Side-chain choices in a minibinder against an ATP synthase alpha subunit domain

A tyrosine on a loop offers its broad aromatic ring at one edge of a mostly helical binding site. It belongs to the target, an ATP synthase alpha subunit C-terminal domain-containing protein from Pseudomonadota. Every structure and effect on binding described here comes from computation, not experiment.

Target sequence: MRIALAQYRELAAFAAFASDLDDATRAQLEHGQRVTELMKQKQYSPLSIAEMAVSIFAANEGFLEDIDLNKVLDFEAALLSYMNNEHGDLLGSINETGDYNDDIESQFRSAIEKFKSTQTW

Starting binder, 63 residues in three helices: SNEEEEILELGLEIFIPLFKELEDVWSDKQWEIAIKIFRKSGKPISLQQAAGMEEVLEEKRRR

A model of the two together, with the target as the first chain:
Amino acid sequence: MRIALAQYRELAAFAAFASDLDDATRAQLEHGQRVTELMKQKQYSPLSIAEMAVSIFAANEGFLEDIDLNKVLDFEAALLSYMNNEHGDLLGSINETGDYNDDIESQFRSAIEKFKSTQTW
Amino acid sequence: SNEEEEILELGLEIFIPLFKELEDVWSDKQWEIAIKIFRKSGKPISLQQAAGMEEVLEEKRRR
């Protein structure tokens, strides 16, 4: 029932739907739900193109999975500040070109891994 | 695998209405870079999210 999905787009209803699936498929759907919820929250935070890219990459590549939901916004703000301070030239280039490629992905992954290794969340 | 793809396609139908809520909030460039990130990820659900976002963006451009 598709109208029930509008009512069940809340976390609990979606989780119940996903629990009826095998483990691998459930994990994929739960991952997509979490990423989409974070994207909806960004409507309240004007981000540059590069900042949006960092935020989506961190969410989609699993860097937020060990962060408590009540701390995710603080973690994201700290991560964006770190990236602007330590990788400003990279972010500036992305803002200008709109590009996303293997080199940019590699730099994002390395930077976020370093950021997480230096902080407790 | 065909069963997994069908379930992920159902998940995409859930995501399209959610992405439509964002179509007037994000710029086209923010939308496009998100699609690129999802596509390079290669995860089955991420590819479906990219396809859903592309559908929403194309509908916006036709209006």
């Amino acid at each position: 029932m598709r109208i029930a999905l509008a009512q069940y787009r809340e976390l609990a209803a979606f989780a119940a739907f996903a629990s009826d699936l095998d483990d691998a498929t459930r994990a994929q759907l739960e991952h997509g739900q979490r990423v989409t919820e974070l994207m909806k929250q960004k409507q309240y935070s004007p981000l540059s193109i590069a900042e949006m890219a960092v935020s989506i990459f961190a969410a989609n590549e699993g860097f937020l999975e060990d962060i408590d939901l009540n701390k995710v916004l603080d973690f994201e703000a700290a991560l964006l500040s770190y990236m602007n301070n330590e990788h400003g030239d990279l972010l500036g280039s992305i803002n200008e070109t709109g590009d996303y490629n293997d080199d940019i992905e590699s730099q994002f992954r390395s930077a976020i891994e370093k950021f997480k290794s230096t902080q407790t969340w | 695998s065909n069963e997994e793809e069908e379930i992920l396609e159902l998940g995409l139908e859930i995501f399209i209405p959610l992405f439509k809520e964002l179509e007037d909030v994000w710029s086209d460039k923010q939308w496009e870079i998100a699609i690129k990130i999802f596509r390079k990820s290669g995860k089955p659900i991420s590819l479906q999210q990219a396809a859903g976002m592309e559908e929403v963006l194309e509908e916006k451009r036709r209006r």

Each mutant is made from, and compared with, the parent: the best design so far. Target residues are marked as such; all others belong to the binder.

What do Q30L, F38Y and I45E do?

Result: The mutant ranks far worse. In helix 2, L30 cannot keep glutamine's hydrogen bond to the backbone of target L47, while Y38 retains its neighbours. In helix 3, E45 loses a backbone hydrogen bond to target Q28 and contact with target G32. Either site could contribute.

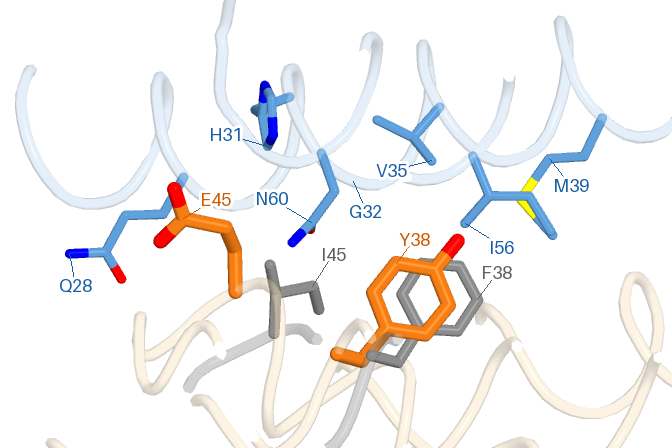
F38Y and I45E near target Q28, G32, M39 and I56, with old side chains gray, new ones orange and target residues blue. In every panel, a dashed line is a polar contact in that particular model; only those that persist from model to model count as bonds in the text.

How do E4L, L22K and P44V fare?

Result: They are predicted to impair binding. L22, in helix 1, lies against target M39 and K40; lysine keeps only the latter, plausibly trading a nonpolar contact for charge repulsion. V44 only grazes target Q28, and L4 finds no lasting partner.

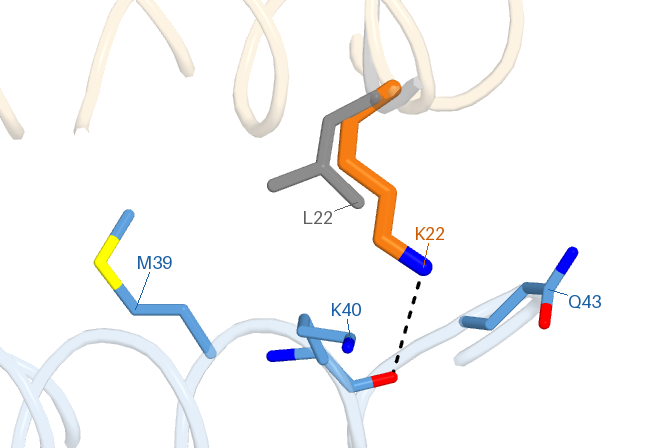
L22K beside target M39, K40 and Q43.

What follows from F15L, E21N and K36R?

Result: The mutant underperforms in silico. Position 15 shifts from target G32 and Q33 to target T36, and neutral N21 forfeits the salt bridge to target K40. R36 pairs with target D102 but gives up a hydrogen bond to the backbone of target G98.

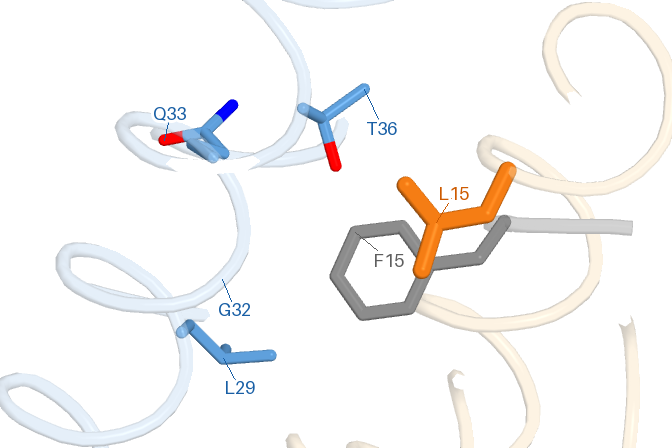
F15L among target L29, G32, Q33 and T36.

What about P17D, V25L and S41N?

Result: This combination ranks worse. S41, at the end of helix 2, hydrogen-bonds to target N60 and E61; asparagine keeps only the latter bond. L25 adds contact with target K42, but helix 1, now carrying D17, loses touch with target F14, F17 and L29.

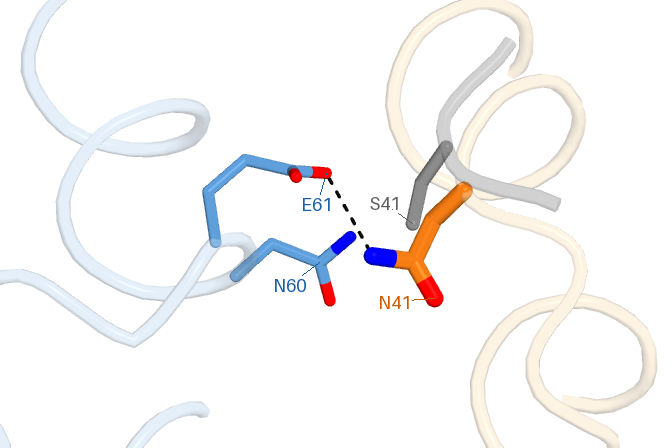
S41N beside target N60 and E61.

What happens with F38Y, K40I and I45E?

Result: They are predicted to be severely damaging. I40 cannot form the salt bridge to target D102, Y38 loses target V35 and M39, and E45 scarcely reaches target Q28. F38Y and I45E have now shared two large setbacks, casting suspicion on the pair without separating them.

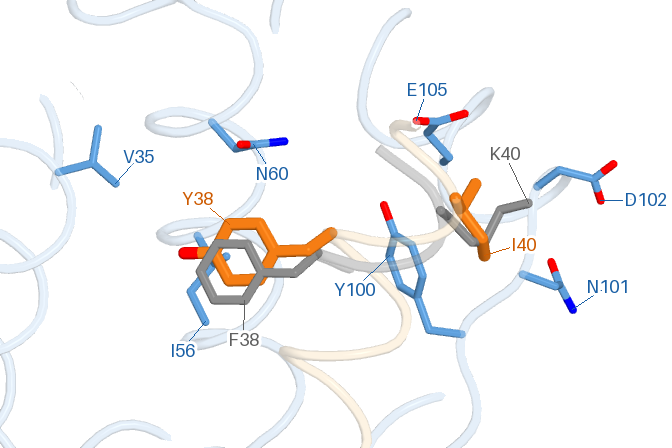
K40I and F38Y near target I56, N60, Y100 and D102.

How does the binder respond to L18Q, W26F, K40R and Q48L?

Result: The mutant ranks better and becomes the parent. Q18, in helix 1, keeps contact with target T36 and adds hydrogen bonds to target Q33 and K40. R40, in helix 2, extends its broad charged group to target E105 as well as D102. These polar gains plausibly explain the outcome, though neither is isolated. In the loop, F26 exchanges target M39 and I56 for target K42, while L48 stays off the interface.

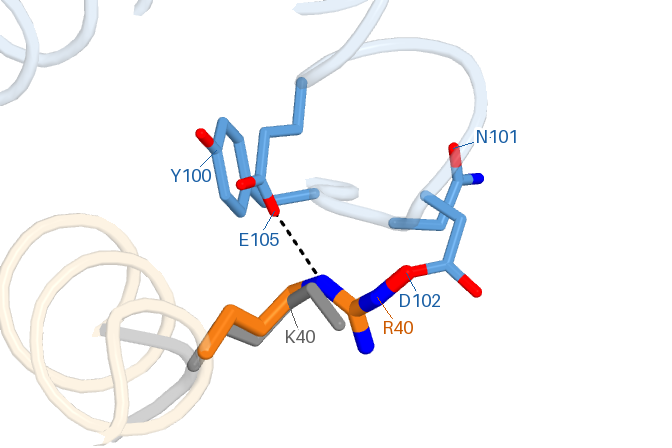
K40R beside target Y100, N101, D102 and E105.

What do E3F, Q18M and F19S bring?

Result: They are predicted to impair binding. Methionine lacks the amide that bonds Q18 to target Q33 and K40, and the small S19 no longer reaches target M39. R40 also loses its salt bridge to target E105. F3 merely brushes the target.

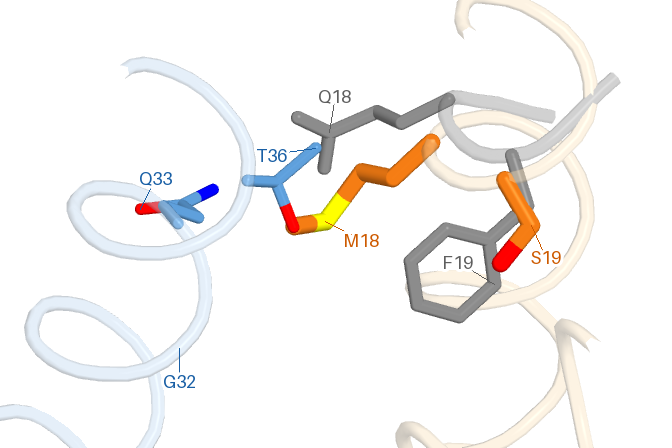
Q18M and F19S near target G32, Q33 and T36, with the old binder laid onto the new pose.

Where do K36R, R40M, K43G and I45Y lead?

Result: The mutant ranks far worse. Its position on the target is uncertain, so new contacts cannot be read. The substitutions remove the charges that pair R40 with target D102 and E105, and K43 with target E61, a likely cost against this acidic surface.

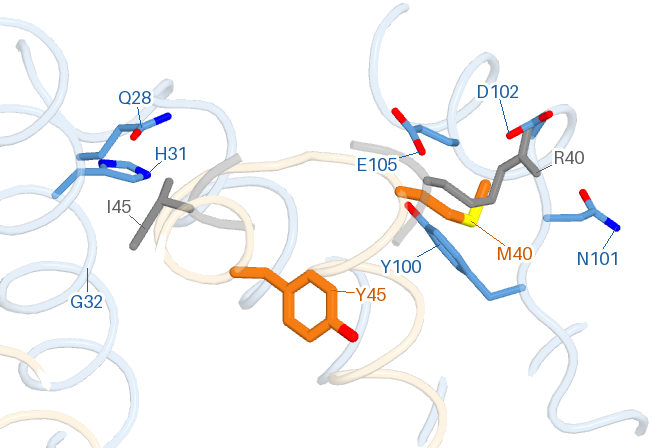
R40M and I45Y with target Q28, G32, D102 and E105.

What is the effect of I14L, F15H, F38Y and Q49K?

Result: The set is predicted to be highly damaging, and no reliable bound structure emerges. In the parent, F15 and Q49 lie against target G32 and T36, with Q49 hydrogen-bonding to both. A charged lysine may suit this close approach poorly, but F38Y is also present again.

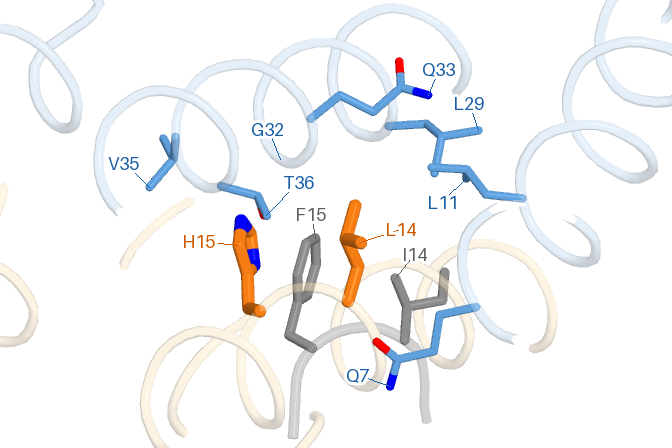
F15H and I14L near target L11, G32, Q33 and T36.

How do E3L, E6Y and I37Y compare with the parent?

Result: The mutant underperforms greatly in silico and cannot be placed with confidence. E3 and E6 have no stable target partners, whereas I37 nestles among target A53, I56, F57 and Y100. Tyrosine may be too bulky for that hydrophobic patch.

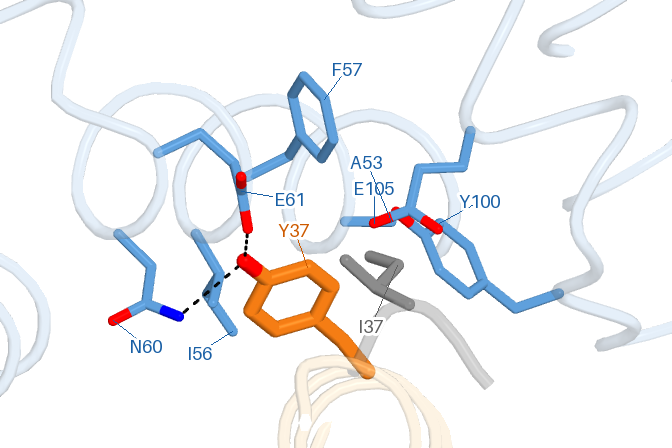
I37Y among target A53, I56, F57 and Y100.

What comes of E3T, S41Y and P44S?

Result: They are predicted to impair binding sharply. Y41 loses serine's hydrogen bonds to target N60 and E61, and nearby K43 loses its links to the same residues. A large ring probably cannot fit where the small serine does. Contacts at positions 3 and 44 remain minimal.

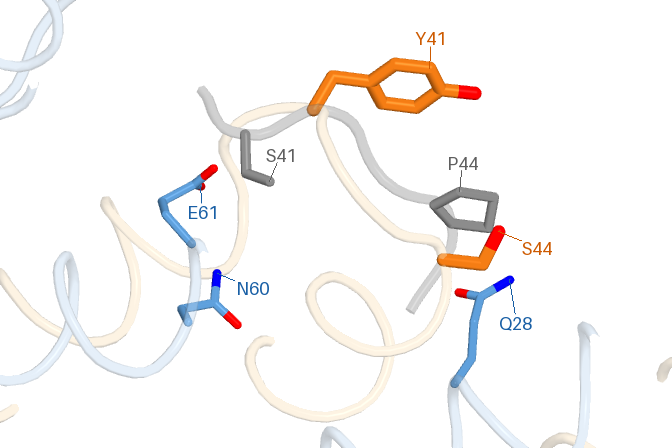
S41Y and P44S with target Q28, N60 and E61.

What if the substitutions are E6L, F15L and F38I?

Result: The mutant ranks worse. I38 retains target V35 and I56 but not target M39 or N60, suggesting that a branched side chain cannot span what the ring covers. L15 loses target T36, and L6 remains away from the interface.

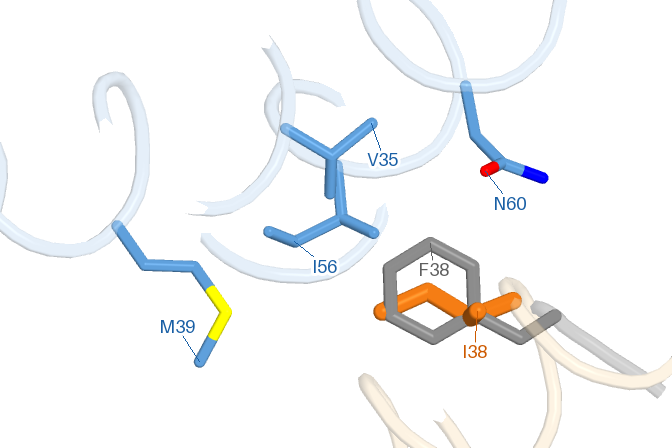
F38I among target V35, M39, I56 and N60.

How do Q18N, I37V, F38V and S46A perform?

Result: They underperform in silico. Every side chain shrinks: V37 keeps its partners, but V38 only skims target I56 and N60, and A46 lacks the hydroxyl that bonds to target N60. N18 hydrogen-bonds to target E10 instead of target Q33 and K40.

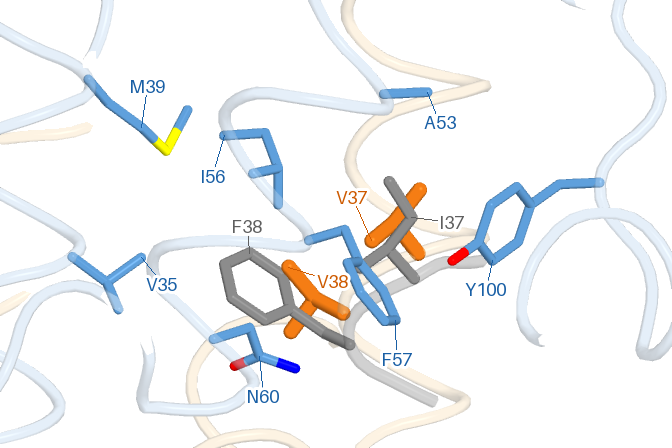
I37V and F38V near target V35, M39, I56 and Y100.

What changes with E3R, Q30S, K43L and I45W?

Result: The combination is predicted to be damaging. The shorter S30 loses the hydrogen bond to the backbone of target L47, while L43 gives up its bond to target N60 and salt bridge to target E61. W45 gains a backbone hydrogen bond to target Q28, apparently too little to compensate. R3 has no lasting partner.

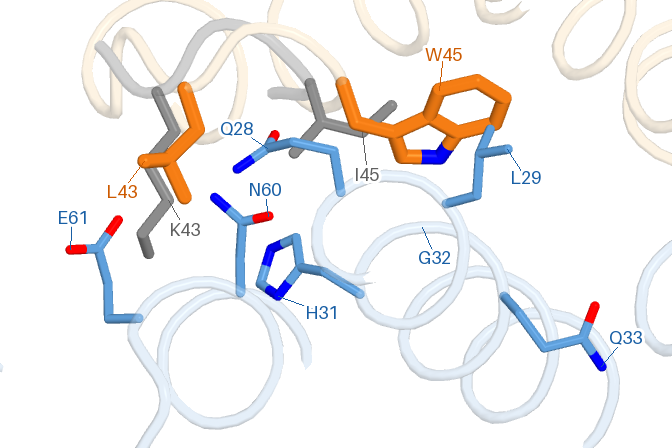
I45W and K43L near target Q28, H31, N60 and E61.

How do E4A, E21K and V25K affect the design?

Result: The mutant outperforms the parent in silico and replaces it. K25, in the loop, touches target Q43 as valine does, and F26 now joins it there. Neither A4 nor K21 makes steady contact, so the contacts do little to explain the gain.

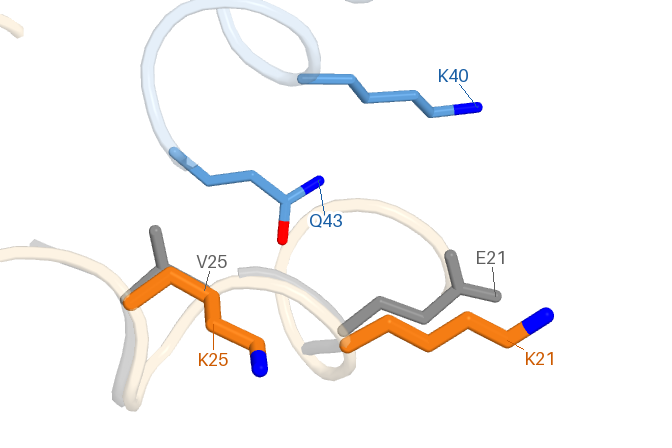
V25K and E21K beside target K40 and Q43.

What do I7V, D24N and G52V do?

Result: They are predicted to improve binding and are kept. V7, in helix 1, touches target L21 as well as T25, and F19 settles against target M39. N24 and V52 lie off the interface. These modest shifts leave the cause uncertain.

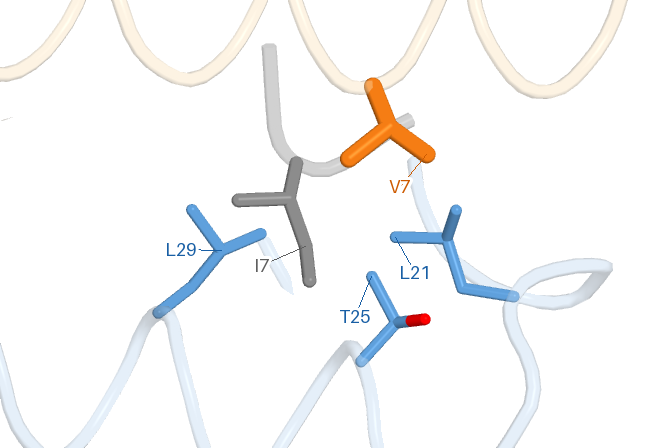
I7V near target L21, T25 and L29, with the old binder laid onto the new pose.

This last mutant is the best overall, ranking far better than the start, with a confidently predicted interface. It carries E4A, I7V, L18Q, E21K, D24N, V25K, W26F, K40R, Q48L and G52V.

Final sequence: SNEAEEVLELGLEIFIPQFKKLENKFSDKQWEIAIKIFRRSGKPISLLQAAVMEEVLEEKRRR

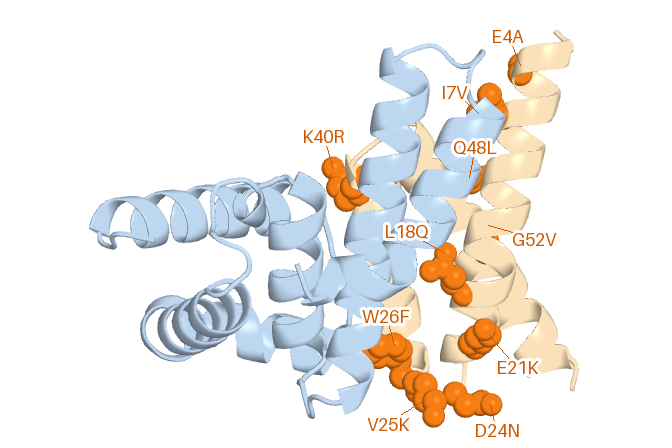
The whole final complex, with the target pale blue, the binder pale orange and side chains that differ from the start as orange spheres.

What does this target want from a binder? Because substitutions come in groups, preferences at single positions are inferences. The predictions favor a closely fitted hydrophobic centre on helix 2: a branched aliphatic side chain at 37 against target A53, I56, F57 and Y100, and phenylalanine at 38 spanning target V35, M39 and I56. Beside it, they favor phenylalanine at 15 and nonpolar residues at 19, 22 and 45.

Around that centre, they favor matched polar partners: arginine at 40 for target D102 and E105, lysine at 43 for target E61, and small serines at 41 and 46 for target N60. Glutamine suits position 18, reaching target Q33 and K40, and positions 30 and 49, where it bonds to the target backbone.

The predictions disfavor combinations that put tyrosine at 37, 38 or 41, shrink 15 or 38, place glutamate at 45, or strip the positive charges facing the target's acidic residues.